# Mutations in a minibinder against a NIL domain-containing protein

The target is a NIL domain-containing protein from Chloroflexota.

Target sequence: MPTRTLRLIYPPSLLRHPIINQVILDFEVSINILRAQVTAEEGWLEIQLSGESREVARTMAWLEEIGIQVIEVEQ

Starting minibinder: NPNTVEILDLEIEIEEYDDGGMDITIVATHAPGPKAADLAQALLWNAVKNELFDDPDIQFAEYVVTMDPSRDGNTVRLDIEIRPKQ

Here is the predicted structure of the unmutated complex.
């Protein structure tokens, strides 16, 4: 199964929302949270996302659709 | 319910430093289940994130928050460092 390391940059309107919980509930993927940074102006989260390629792609597309910037990072 | 997670035990330790920084350790024991560890970790992250966002001292200050999550059995651990931005 492919594993991707992603940095998720939240728009301010989503900072309080349980986005990761919703991904776990709605998609057949596994997530490990690696690190996060929260400041007064921005929040980002770095995760490992694992699953079947179609589910991983659906998850990434959904995150971008709701306004989260998804950046794949090298390990 | 397989789409939820039950937290059976929650321990929180906080160490504060003179410069306003903090170290927070959260250890949660959860009931077994599908996706339970993923959900427990996400729940802890959301709780910490929302507490930081709602804290007027942290919200108005520039801090860097670093988290190191780990898992062992039915236990999820978050080691959190909060440090003032320069």
């Amino acid at each position: 199964m492919p594993t991707r390391t992603l940095r998720l940059i939240y728009p301010p309107s989503l900072l309080r929302h349980p986005i990761i919980n919703q991904v776990i509930l709605d998609f057949e993927v596994s997530i490990n949270i690696l690190r996060a940074q929260v400041t007064a102006e921005e929040g980002w989260l770095e995760i490992q996302l694992s699953g079947e390629s179609r589910e991983v792609a659906r998850t990434m597309a959904w995150l971008e659709e709701i306004g989260i910037q998804v950046i794949e990072v090298e390990q | 319910n397989p789409n939820t997670v039950e937290i059976l035990d929650l321990e929180i330790e906080i160490e504060e430093y003179d410069d306003g920084g903090m170290d927070i350790t959260i250890v949660a024991t959860h009931a077994p289940g599908p996706k339970a560890a993923d959900l427990a970790q996400a729940l802890l992250w959301n709780a910490v994130k929302n507490e930081l966002f709602d804290d007027p001292d942290i919200q108005f200050a520039e801090y860097v928050v670093t988290m190191d999550p780990s898992r062992d059995g039915n236990t999820v651990r978050l080691d959190i460092e909060i440090r003032p931005k320069q």

All structures and binding outcomes here are computed predictions, untested by experiment.

## D38Y, A42R and Y63F

In the binder's helix, Asp38 lies against target Ile24 and hydrogen-bonds to Ser30 and the Ile31 backbone, while Ala42 meets target Ile20 and Asn21. Tyr63, on the binder's third strand, grazes target Val38.

With D38Y, A42R and Y63F, predicted binding suffers greatly, and the start remains the working design. No reliable bound arrangement emerges. Crowding at positions 38 and 42 is plausible, but no single mutation can be blamed.

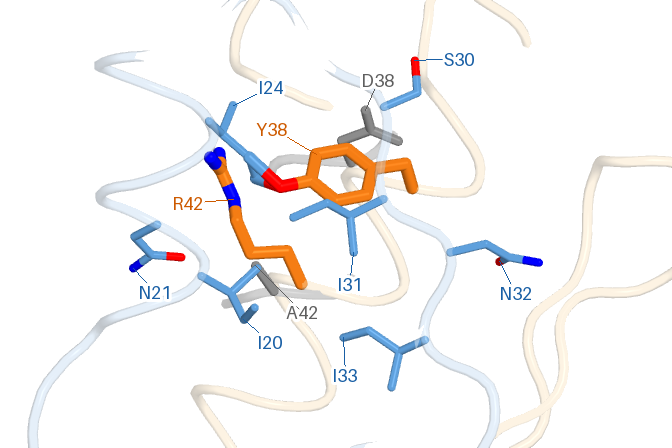
D38Y and A42R near target Ile20, Asn21, Ile24 and Ser30, with old side chains gray, new ones orange and target residues blue. Dashes in these pictures mark polar contacts in a single prediction; the discussion ignores those that don't recur across predictions.

## N50V

Binder Asn50, further along the helix, rests against target Arg16. Relative to the working design, N50V is predicted to be about equivalent and is not kept. Valine still meets Arg16, suggesting that this contact does not require a polar side chain.

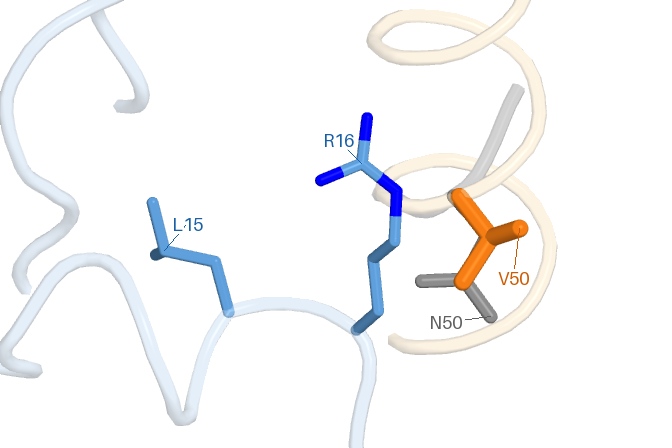
N50V beside target Leu15 and Arg16.

## Q41M and N46F

In the binder's helix, Gln41 touches target Ile33 and hydrogen-bonds to its backbone and to Asn32. Binder Asn46 sits against target Pro18.

All told, the candidate with Q41M and N46F is predicted to bind more weakly and is dropped. It cannot be placed confidently on the target. Methionine cannot reproduce glutamine's hydrogen bonds, and phenylalanine may be too bulky, so either could contribute.

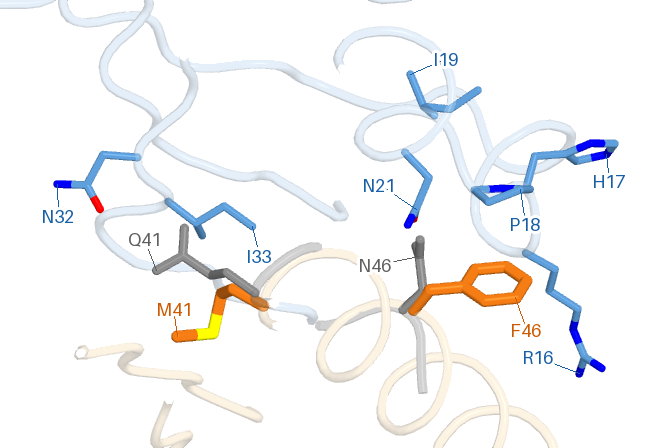
Q41M and N46F near target Pro18, Asn32 and Ile33.

## K49V and Y63K

The binder's helical Lys49 contacts target Leu15 and hydrogen-bonds to its backbone, while binder Tyr63 skims target Val38. With K49V and Y63K, predicted binding improves greatly, and this candidate becomes the working design.

Both new residues make only light contact, Val49 with target Leu15 and Arg16, and Lys63 with target Val38 and Thr39. However, binder Asn46 gains hydrogen bonds to the backbone of target Arg16 and His17, and binder Asn50 gains one to Arg16, although binder Asp38 loses its bond to target Ser30. Removing the long lysine may let the helix settle against this loop, but the mutations are not tested separately.

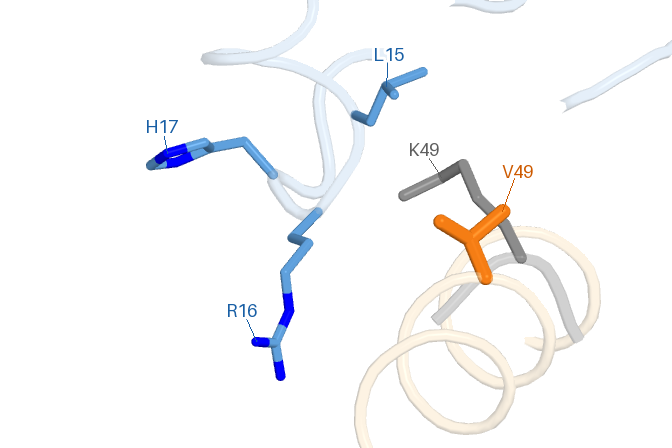
K49V beside target Leu15, Arg16 and His17.

## N46H and T66I

Binder Asn46 now bonds to the backbone of target Arg16 and His17 and touches Pro18. Thr66, on the binder's third strand, brushes target Ala36 and Gln37.

Against the working design, N46H with T66I is predicted to be worse and is set aside. His46 contacts target His17 and Pro18 but keeps only the Arg16 hydrogen bond, while Ile66 grazes target Arg35 and Ala36. Binder Phe60 also loses target Val38 and Thr39. The histidine ring may fit the loop backbone less well than an amide does.

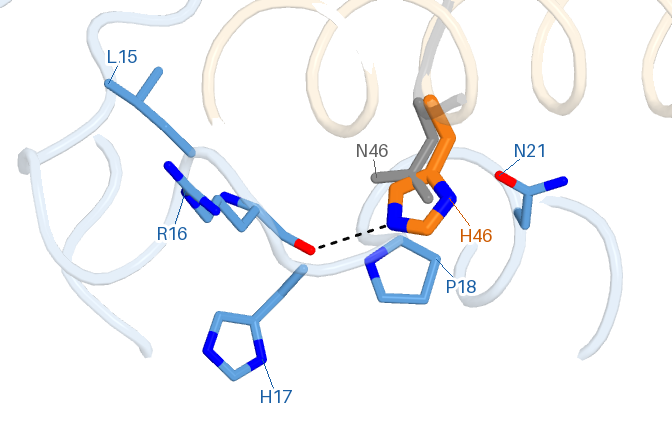
N46H near target Arg16, His17 and Pro18.

## Q41H, A42L and D68L

Binder Gln41 bonds to target Asn32 and Ile33, and binder Ala42 faces target Ile20 and Asn21. Asp68, on the binder's third strand, scarcely reaches target Arg35.

Overall, the candidate with Q41H, A42L and D68L is predicted to bind far more weakly and is discarded. Leu42 adds contact with target Ile24 and Ile33, and Leu68 leans on Arg35, but His41 finds no stable partner. Binder Asp38 loses target Ile24 and Ile31, and binder Leu39 loses target Leu25. As with arginine earlier, bulk at position 42 may wedge the helix away.

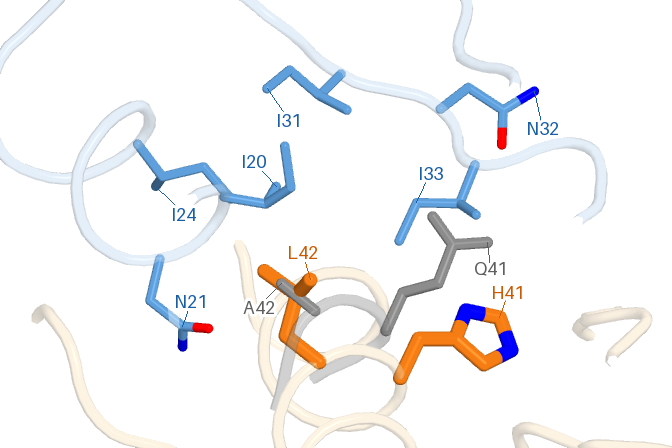
Q41H and A42L among target Ile20, Asn21, Ile24 and Ile33.

## V49A, F53E and D68I

The binder's helical Phe53 lies against target Leu15, Arg16 and Ala40. Binder Val49 grazes the first two, and binder Asp68 grazes target Arg35.

With V49A, F53E and D68I, predicted binding suffers greatly, so the working design stands. Glu53 forms a salt bridge with target Arg16 but gives up Leu15 and Ala40. Ala49 only brushes target Leu15, Ile68 meets target Arg35, and binder Asn46 and Asn50 each lose a hydrogen bond to Arg16. The charge pair probably cannot repay the lost packing and hydrogen bonding.

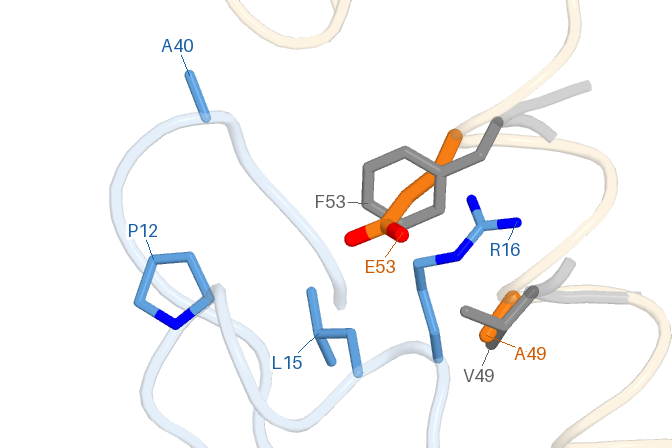
V49A and F53E near target Leu15, Arg16 and Ala40.

## W45Q

Trp45, midway along the binder's helix, nestles against target Tyr10, Ile33 and Leu45. All told, the W45Q candidate is predicted to bind far more weakly and is rejected.

No dependable complex is obtained. Because this mutation stands alone, the loss traces to position 45, where a smaller, polar side chain presumably cannot cover the target's hydrophobic patch.

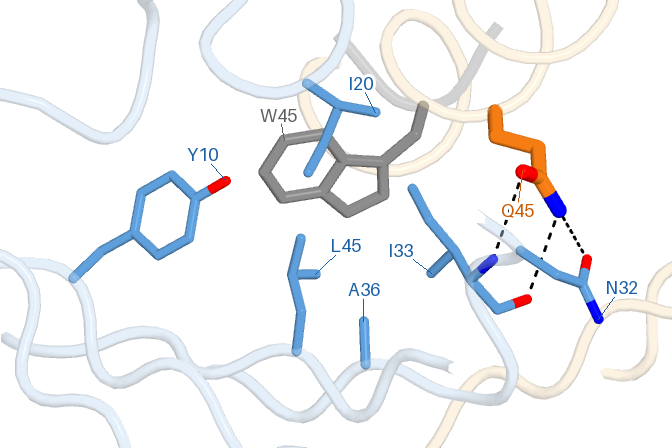
W45Q facing target Tyr10, Ile33 and Leu45.

## V49E and V65E

Binder Val49 lightly touches target Leu15 and Arg16. Val65, on the binder's third strand, shares a backbone hydrogen bond with target Val38.

Compared with the working design, V49E with V65E is predicted to be far worse and is not retained. The binder shifts, leaving Glu49 brushing target Leu15 and Glu65 brushing target Leu34. The Val38 bond disappears, as do the bonds from binder Asn46 to the target loop. The cost of burying charges near nonpolar residues is a likely cause.

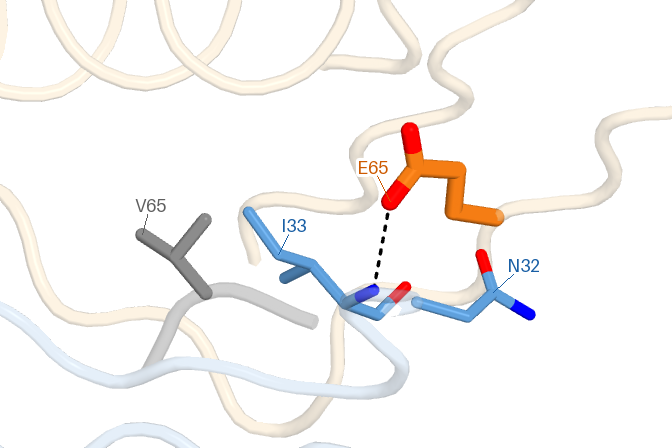
V65E near target Asn32 and Ile33, with the old binder overlaid on the new pose.

## F53L and M67Y

Binder Phe53 spans target Leu15, Arg16 and Ala40. Met67, on the binder's third strand, contacts target Ala36 and Val38 and pairs with the Ala36 backbone.

Taken together, F53L and M67Y are predicted to weaken binding greatly, and neither is kept. Leu53 retains only target Arg16, while Tyr67 meets target Ile33 and loses the backbone pairing. Leucine may cover too little surface, and tyrosine may be too large for the strands to align.

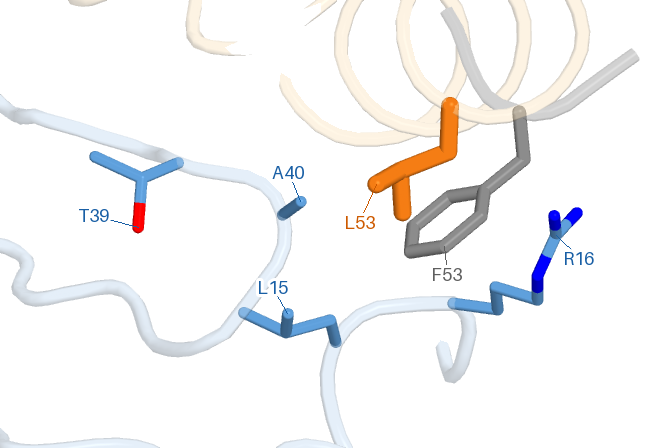
F53L near target Leu15, Arg16 and Ala40.

## W45F, N50Q and M67I

Binder Trp45 contacts target Tyr10, Ile33 and Leu45. Binder Asn50 touches and hydrogen-bonds to target Arg16, and binder Met67 lies along target Ala36 and Val38.

With W45F, N50Q and M67I, predicted binding improves, and all three enter the working design. Phe45 meets target Ile33, Ala36 and Leu45, Gln50 bonds to the side chain and backbone of target Arg16, and Ile67 preserves the backbone pairing with Ala36. Binder Asn46 loses its loop hydrogen bonds. Each mutation conserves side-chain character, which may explain why it is tolerated, but the contacts do not explain the gain.

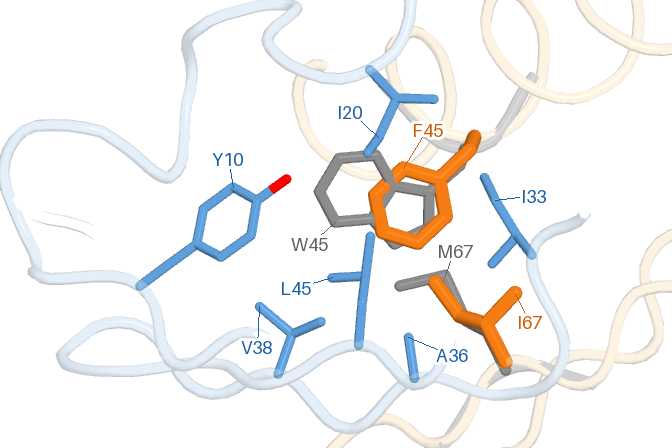
W45F and M67I near target Ile33, Ala36, Val38 and Leu45.

## P69F

Pro69, on the binder's third strand, touches target Ile33. Against the working design, P69F is predicted to be better and is carried forward.

Phe69 contacts target Ile33, Leu34 and Arg35 and forms a backbone hydrogen bond with Leu34. Nearby, binder Phe45 trades target Ile33 for Val38. Proline lacks a backbone NH and suits strands poorly, so the gain probably reflects extended strand pairing, the larger packing surface, or both.

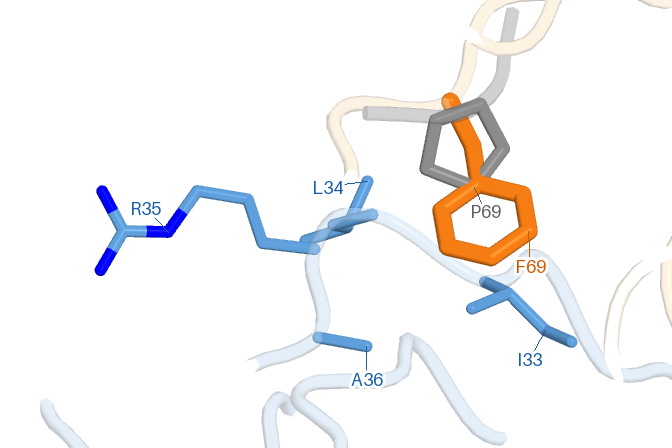
P69F alongside target Ile33, Leu34 and Arg35.

## F45W

Binder Phe45 now sits against target Ala36, Val38 and Leu45, and F45W restores tryptophan. All told, this candidate is predicted to bind about as well, and phenylalanine stays.

Trp45 contacts target Ala36 and Leu45, while binder Ile67 loses its packing against Ala36. Either aromatic residue appears to serve here, in contrast to glutamine.

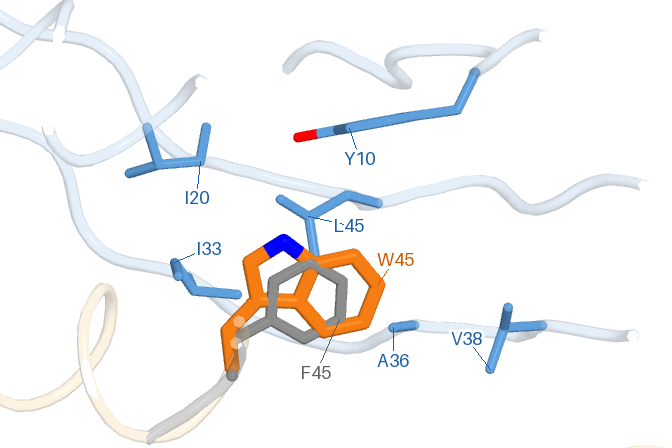
F45W facing target Ala36, Val38 and Leu45.

## K35H and V64M

Lys35, in a binder loop, touches target Ile24. Val64, on the binder's third strand, touches target Gln37 and Thr39.

With K35H and V64M, predicted binding is essentially unaffected, and neither is adopted. Both new residues keep the same partners, suggesting that these positions accept some variety in shape.

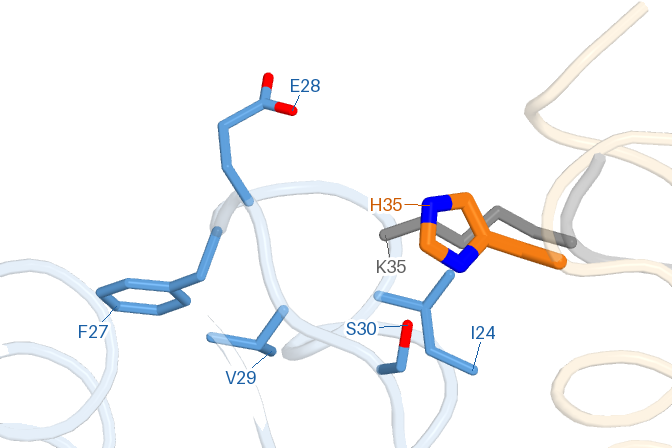
K35H near target Ile24 and Phe27.

## Q50D, F60L and K63R

Binder Gln50 hydrogen-bonds to target Arg16. Phe60, in a binder loop, covers target Val38, Thr39 and Ala40, and binder Lys63 grazes the first two.

Relative to the working design, the combination of Q50D, F60L and K63R is predicted to be about equivalent and is not kept. Asp50 forms a salt bridge with target Arg16, and Arg63 remains marginal. Leu60 and binder Phe45 lose target Val38, but binder Leu52 picks it up. These exchanges may roughly cancel.

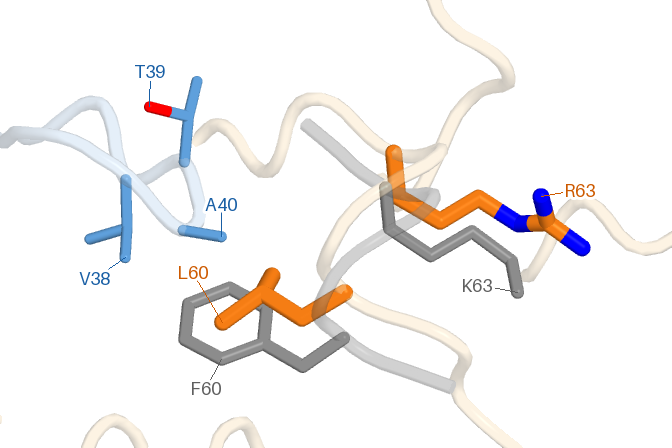
F60L and K63R beside target Val38, Thr39 and Ala40.

## T25V and F60L

Thr25, on the binder's second strand, has no lasting contact with the target, whereas binder Phe60 covers target Val38, Thr39 and Ala40.

Overall, the candidate with T25V and F60L is predicted to bind much as before, leaving the working design unchanged. Val25 also stays out of the interface. Leu60 keeps target Thr39 and Ala40, and binder Leu52 again takes up Val38, perhaps compensating for the missing ring.

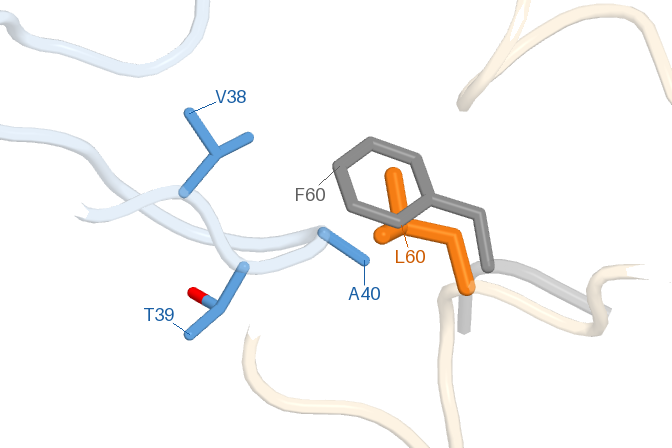
F60L beside target Val38, Thr39 and Ala40.

## What the target wants from a binder

The best design carries W45F, K49V, N50Q, Y63K, M67I and P69F. It has a confidently modelled interface and is predicted to bind far better than the start.

Final sequence: NPNTVEILDLEIEIEEYDDGGMDITIVATHAPGPKAADLAQALLFNAVVQELFDDPDIQFAEKVVTIDFSRDGNTVRLDIEIRPKQ

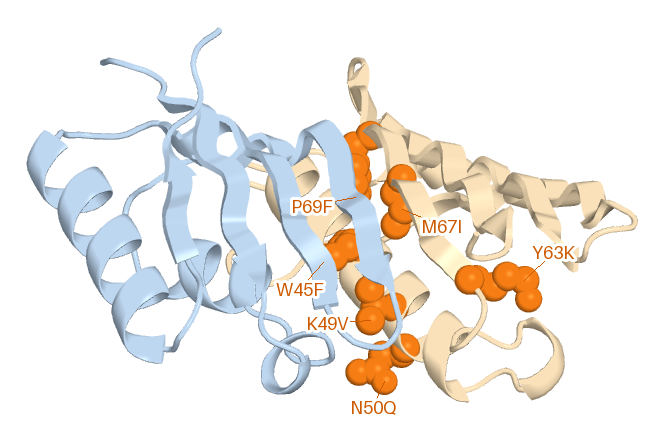
The final complex, with the target pale blue, the binder pale orange and side chains that differ from the start as orange spheres.

Along the binder's helix, the predictions favor an aromatic residue at position 45, either phenylalanine or tryptophan, against the hydrophobic patch around target Ala36 and Leu45. Evidence from combined mutations, which is less certain, supports a small Ala42, a compact nonpolar Val49 and an aromatic Phe53. It also supports binder Asp38 and Gln41 for hydrogen bonding to target Ile31 through Ile33. Target Arg16 is held by binder Asn46, Gln50 and Asp54, although position 50 tolerates alternatives.

Along the binder's third strand, the predictions favor backbone pairing of Val65, Ile67 and Phe69 with target Val38, Ala36 and Leu34, respectively, supported by nonpolar side chains. Binder positions 25, 35, 60 and 64 appear tolerant of the mutations tried.

The clearest choices to avoid are glutamine at binder position 45 and proline at 69. The predictions also disfavor candidates with bulk at 42, rings at 38, 41, 46 or 67, or glutamate at 49, 53 or 65.